The starting design is a helical minibinder of 72 residues: NNKDEKLAWAIADEVDFYVSPGDEKELNKIFEKLKKYFKKHPESLEKVAKIAEKQGASDATKKFIERLKAAQ

Its target is an alanine--tRNA ligase-related protein from Escherichia coli, possibly a single domain: IDLFQALIAAAARETNTKDLANNSLRVIADHIRACSFLIVDGVIPGNEGRGYLLRRIIRRAIRHGYKLGCRAAFFHKLVDDLVAQMGEAYPELREARDRVVEVLRTEEARFFETIEHVMSILDAALGELK

All structures and outcomes here come from computation, and none has been measured.

The binder's first helix supplies most of the interface. Its W9, D13, E14, D16 and F17 face an arginine-rich target helix, while L7 and A10 meet target I121 and V118. The second helix adds K33 and Y37 along that hydrophobic surface, and Q55 in the third rests on target Y52. Each trial mutates the incumbent, the best binder so far.

## Trial 1

Loop residue S20 grazes target R60. What does S20→Q do?

Prediction: The variant scores below the incumbent and cannot be placed confidently. So faint a contact does little to explain the loss.

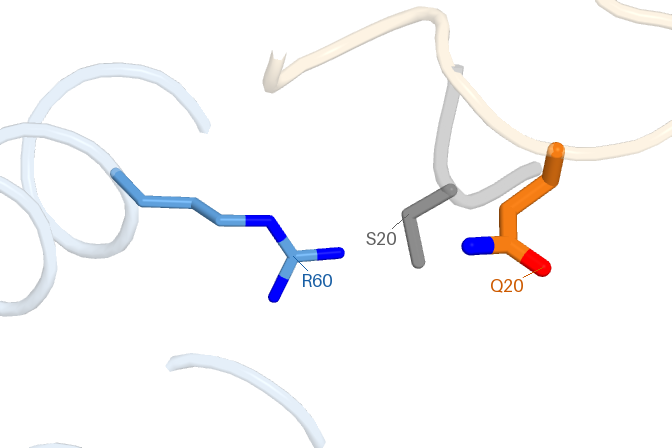
S20→Q near target R60, overlaid on the earlier pose, with the old side chain gray, the new one orange and target residues blue. Only one of the repeated predictions is pictured each time, with dashes for its possible hydrogen bonds; the text follows the consensus of the predictions, so the two can differ.

## Trial 2

L7 lies against target I121, Y18 hydrogen-bonds to target R63, and K33 rests on target L122 and L126. How do L7→I, Y18→L and K33→R fare together?

Prediction: They are expected to hurt, and the pose is uncertain. Leucine cannot make tyrosine's side-chain hydrogen bond, but any of the three could be responsible.

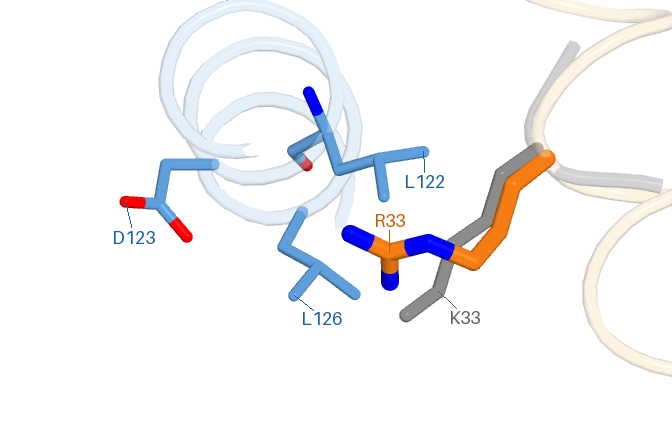
K33→R on the earlier pose, with target L122, D123 and L126.

## Trial 3

E14 leans on target R63 and forms a salt bridge with it. What follows from E14→R?

Prediction: Predicted affinity decreases sharply, with no reliable pose. Reversing the charge probably turns attraction to target R63 into repulsion.

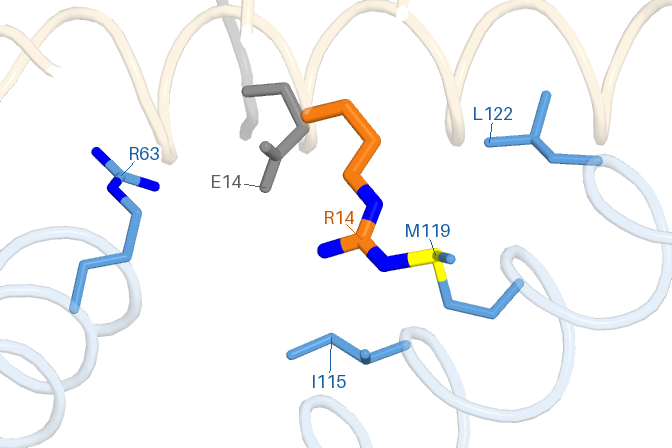
E14→R with target R63, I115, M119 and L122.

## Trial 4

S58, in a loop, has no consistent partner on the target. What is the effect of S58→R?

Prediction: The mutation is predicted to be harmless, but brings no clear gain and is not kept. The arginine only brushes target L53, suggesting a peripheral position.

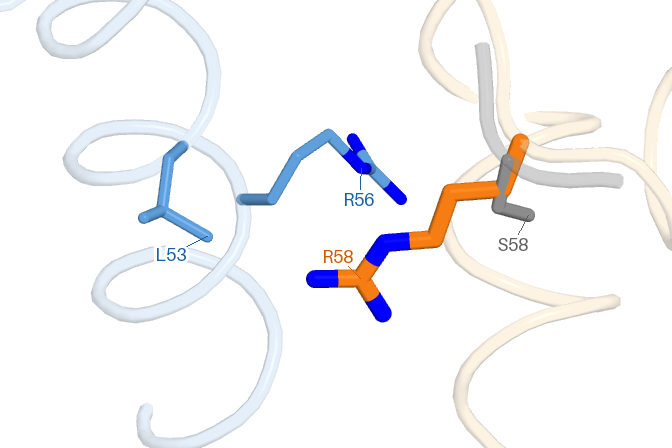
S58→R with target L53 and R56.

## Trial 5

Y37 sets its ring against target I121. How does Y37→M compare?

Prediction: By the model, this variant is less likely to bind. Its placement is unresolved, but flexible methionine may cover the hydrophobic surface less well than a broad ring.

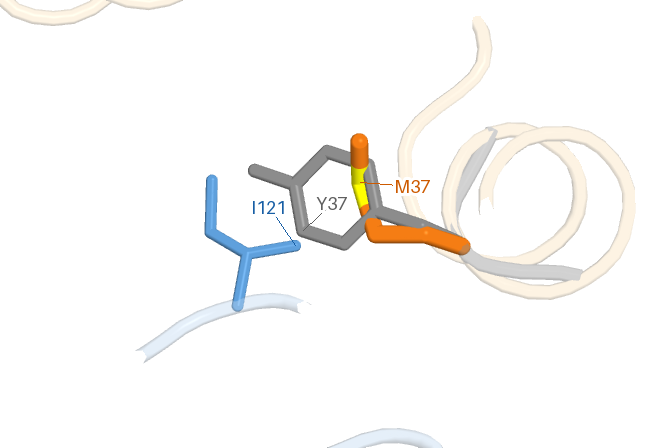
Y37→M beside target I121, shown on the earlier pose.

## Trial 6

K6 forms a salt bridge with target E113, W9 spreads over target N47, Y52, R55, R56 and R59, and K33 meets target L122 and L126. What happens with K6→R, W9→K and K33→E?

Prediction: The combination is predicted to be very harmful and yields no dependable pose. Trading a large ring for a positive charge among arginines is a plausible cause, though it is not tested alone.

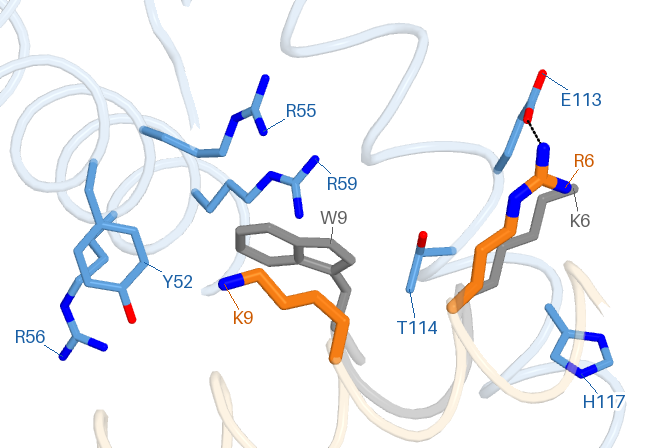
W9→K and K6→R with target Y52, R55, R56, R59, E113, T114 and H117.

## Trial 7

S20 sits just within reach of target R60. What does removing its side chain through S20→G do?

Prediction: The design scores far below the incumbent, and its position on the target is unclear. Glycine may loosen the loop after the first helix, which could matter more than the light contact.

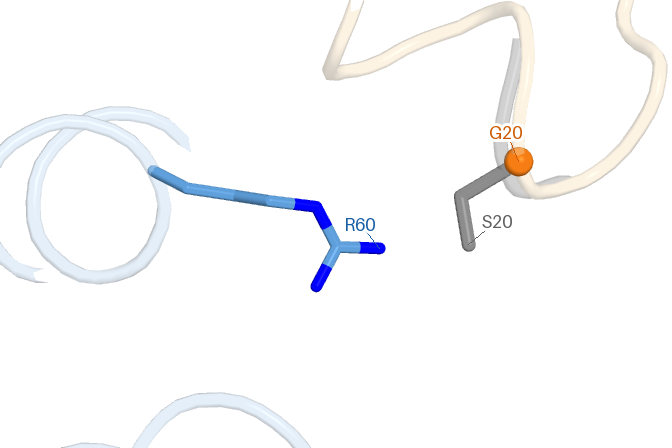
S20→G near target R60, superimposed on the earlier pose.

## Trial 8

K3, at the start of the first helix, rests against target H117. What comes of K3→Q?

Prediction: Predicted affinity increases, and this variant becomes the incumbent. Q3 hydrogen-bonds to target H117 and lies against both it and target I121, while binder L7 gains contact with target V118. A neutral amide, able to donate or accept a hydrogen bond, may suit histidine better than lysine does.

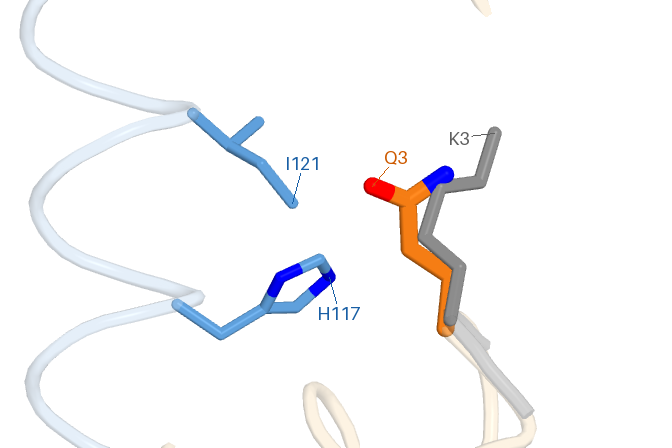
K3→Q with target H117 and I121.

## Trial 9

In the incumbent, D13 forms salt bridges with target R56 and R59 and nestles against target R59 and F111. How does D13→E fare?

Prediction: It is expected to hurt badly, and no trustworthy pose emerges. Since the charge is unchanged, the extra methylene probably misplaces the carboxylate or crowds a snug site.

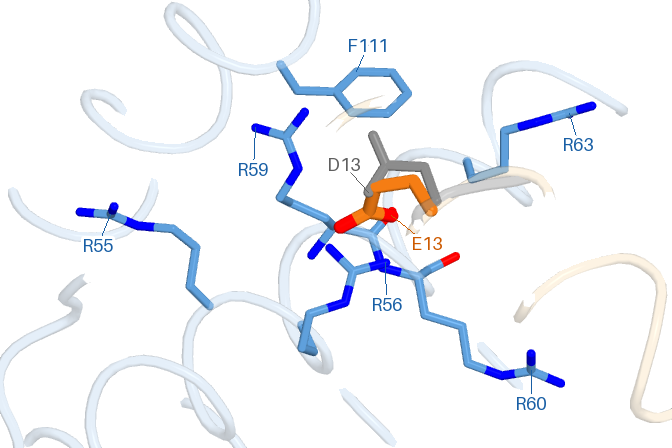
D13→E on the earlier pose, among target R55, R56, R59, R60, R63 and F111.

## Trial 10

Q3 engages target H117 and I121. In the third helix, K54 has no lasting contact and Q55 touches target Y52. What do Q3→Y, K54→S and Q55→E do together?

Prediction: The model finds binding much less likely and leaves the pose in doubt. Losing Q3's hydrogen bond may contribute, but the three effects cannot be separated.

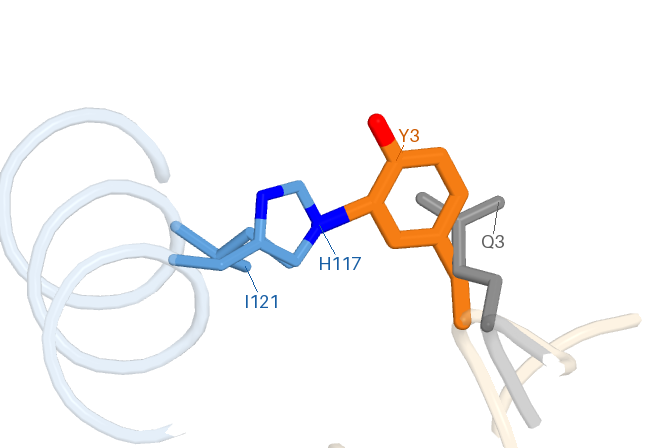
Q3→Y with target H117 and I121.

## Trial 11

E14 pairs with target R63, D16 makes a salt bridge to target R56 and a backbone hydrogen bond to target R60, and Y37 covers target I121. What is the result of E14→R, D16→A and Y37→I?

Prediction: The variant scores far below the incumbent and lacks a convincing pose. Two acids facing arginines are gone, and E14→R, already very costly alone in the starting design, might be explanation enough.

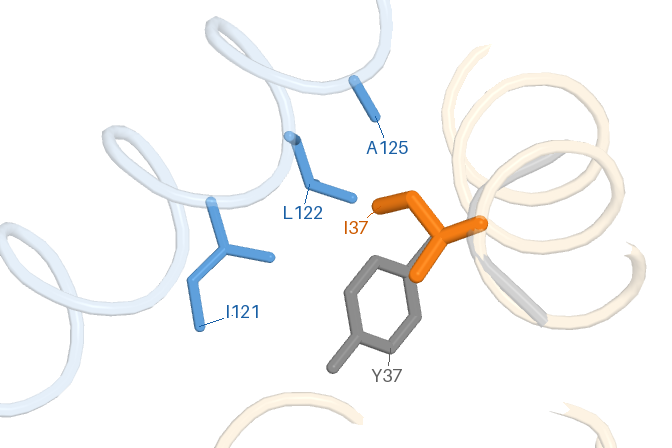
Y37→I overlaid on the earlier pose, with target I121, L122 and A125.

## Trial 12

E14 holds a salt bridge to target R63. What if E14→V puts a small hydrophobic side chain there?

Prediction: Predicted affinity decreases steeply, and the binder cannot be positioned with confidence. In this background, valine apparently gives up the salt bridge without adequate compensation.

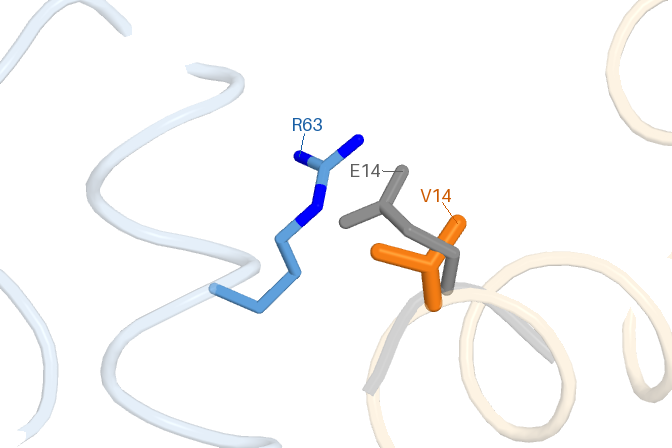
E14→V beside target R63, on the earlier pose.

## Trial 13

E5 skims target N47, D16 engages target R56 and R60, and loop residue A57 lightly touches target Y52. How do E5→D, D16→N and A57→E fare?

Prediction: Together they are predicted to be strongly harmful, with no settled pose. Neutralizing D16 removes its salt bridge, a possible cause, although the other mutations may share the blame.

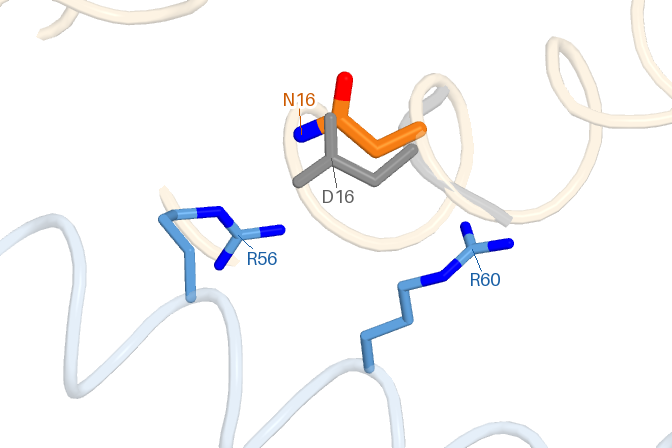
D16→N with target R56 and R60, placed on the earlier pose.

## Trial 14

S20 still makes only glancing contact with target R60. What does S20→Q do now that Q3 is present?

Prediction: It is again expected to hurt. Q20 also just reaches target R60, and binder K6 gains packing against target E113. These contacts do not explain the decline, so perhaps serine better suits the loop's shape.

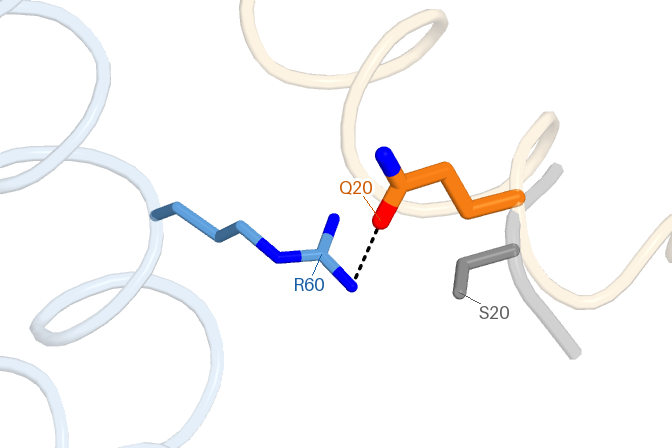
S20→Q beside target R60.

## Trial 15

F17 lies across target R63, H64 and K67, second-helix K40 forms a salt bridge with target E128, and K54 has no regular partner. What follows from F17→Y, K40→E and K54→M?

Prediction: Binding is far less likely by the model, and the arrangement is uncertain. The added hydroxyl may fit poorly, or E40 may repel target E128, but neither effect is isolated.

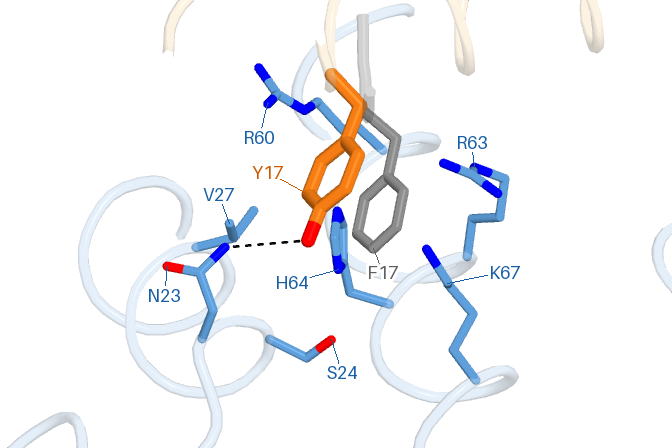
F17→Y with target N23, S24, V27, R60, R63, H64 and K67.

## Trial 16

E14 pairs with target R63, second-helix I30 makes no stable target contact, and Q55 rests on target Y52. What happens with E14→V, I30→L and Q55→A?

Prediction: The variant scores above the incumbent and replaces it. The binder shifts, with V14 settling against target I115 and V118, L30 brushing target M119 and L122, and A55 staying on target Y52. Binder L7 gains packing with target I121, I11 meets target V118, and D13 adds a salt bridge to target R55. Meanwhile, Q3 loses its hydrogen bond to target H117 and its packing with target I121, and K6 comes off target H117.

Because E14→V alone is predicted to be very harmful, one or both companion mutations must matter. They may permit a pose in which valine finds hydrophobic partners, but no single mutation can take the credit.

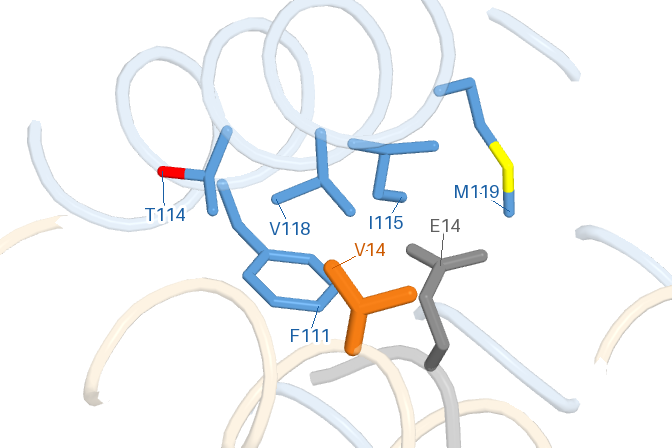
E14→V with target F111, T114, I115, V118 and M119, the old binder overlaid on the new pose.

## The resulting design

The best design carries K3→Q, E14→V, I30→L and Q55→A. It scores far above the start, and its interface is predicted with confidence.

Its sequence is: NNQDEKLAWAIADVVDFYVSPGDEKELNKLFEKLKKYFKKHPESLEKVAKIAEKAGASDATKKFIERLKAAQ

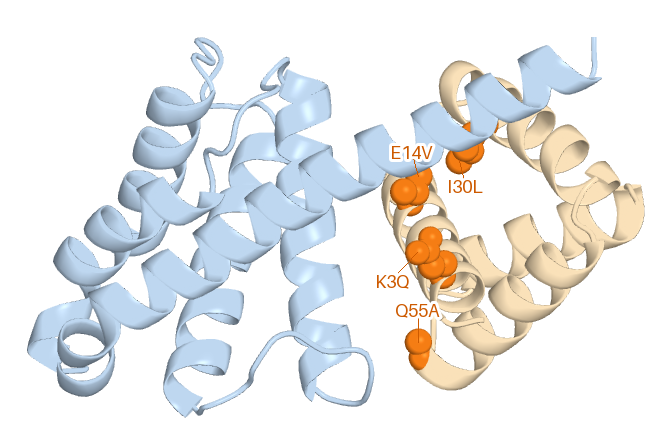
The whole final complex, with the target pale blue, the binder pale orange and the side chains that differ from the start as orange spheres.

The predictions favor a binder that brings acids and aromatic rings to the target's basic helix. In the final model, D13 pairs with target R55 and R59, D16 with target R59, and E26 with target R63, the former partner of E14. W9 rests on target N47 and Y52, while F17 spans target R59, I62, R63, Y66, F111 and I115.

Along the target's hydrophobic stretch from I115 to L129, they favor nonpolar packing from binder L7, I11, V14, Y18, L34 and Y37. The long side chains of binder K33 and K36 also cover target leucines, and K33 and K40 form salt bridges with target D123 and E128, respectively. Many of these roles rest on the modelled structure rather than on single mutations.

Among single mutations, the predictions prefer aspartate to glutamate at binder position 13, serine to glutamine or glycine at 20, and tyrosine to methionine at 37. Glutamine is favored over lysine at 3, although its hydrogen bond does not survive the shift in pose. The changes to avoid are those that add positive charge beside the target's arginines or remove an acid there without compensation. Valine at binder position 14 is favored only in the design that also carries L30 and A55.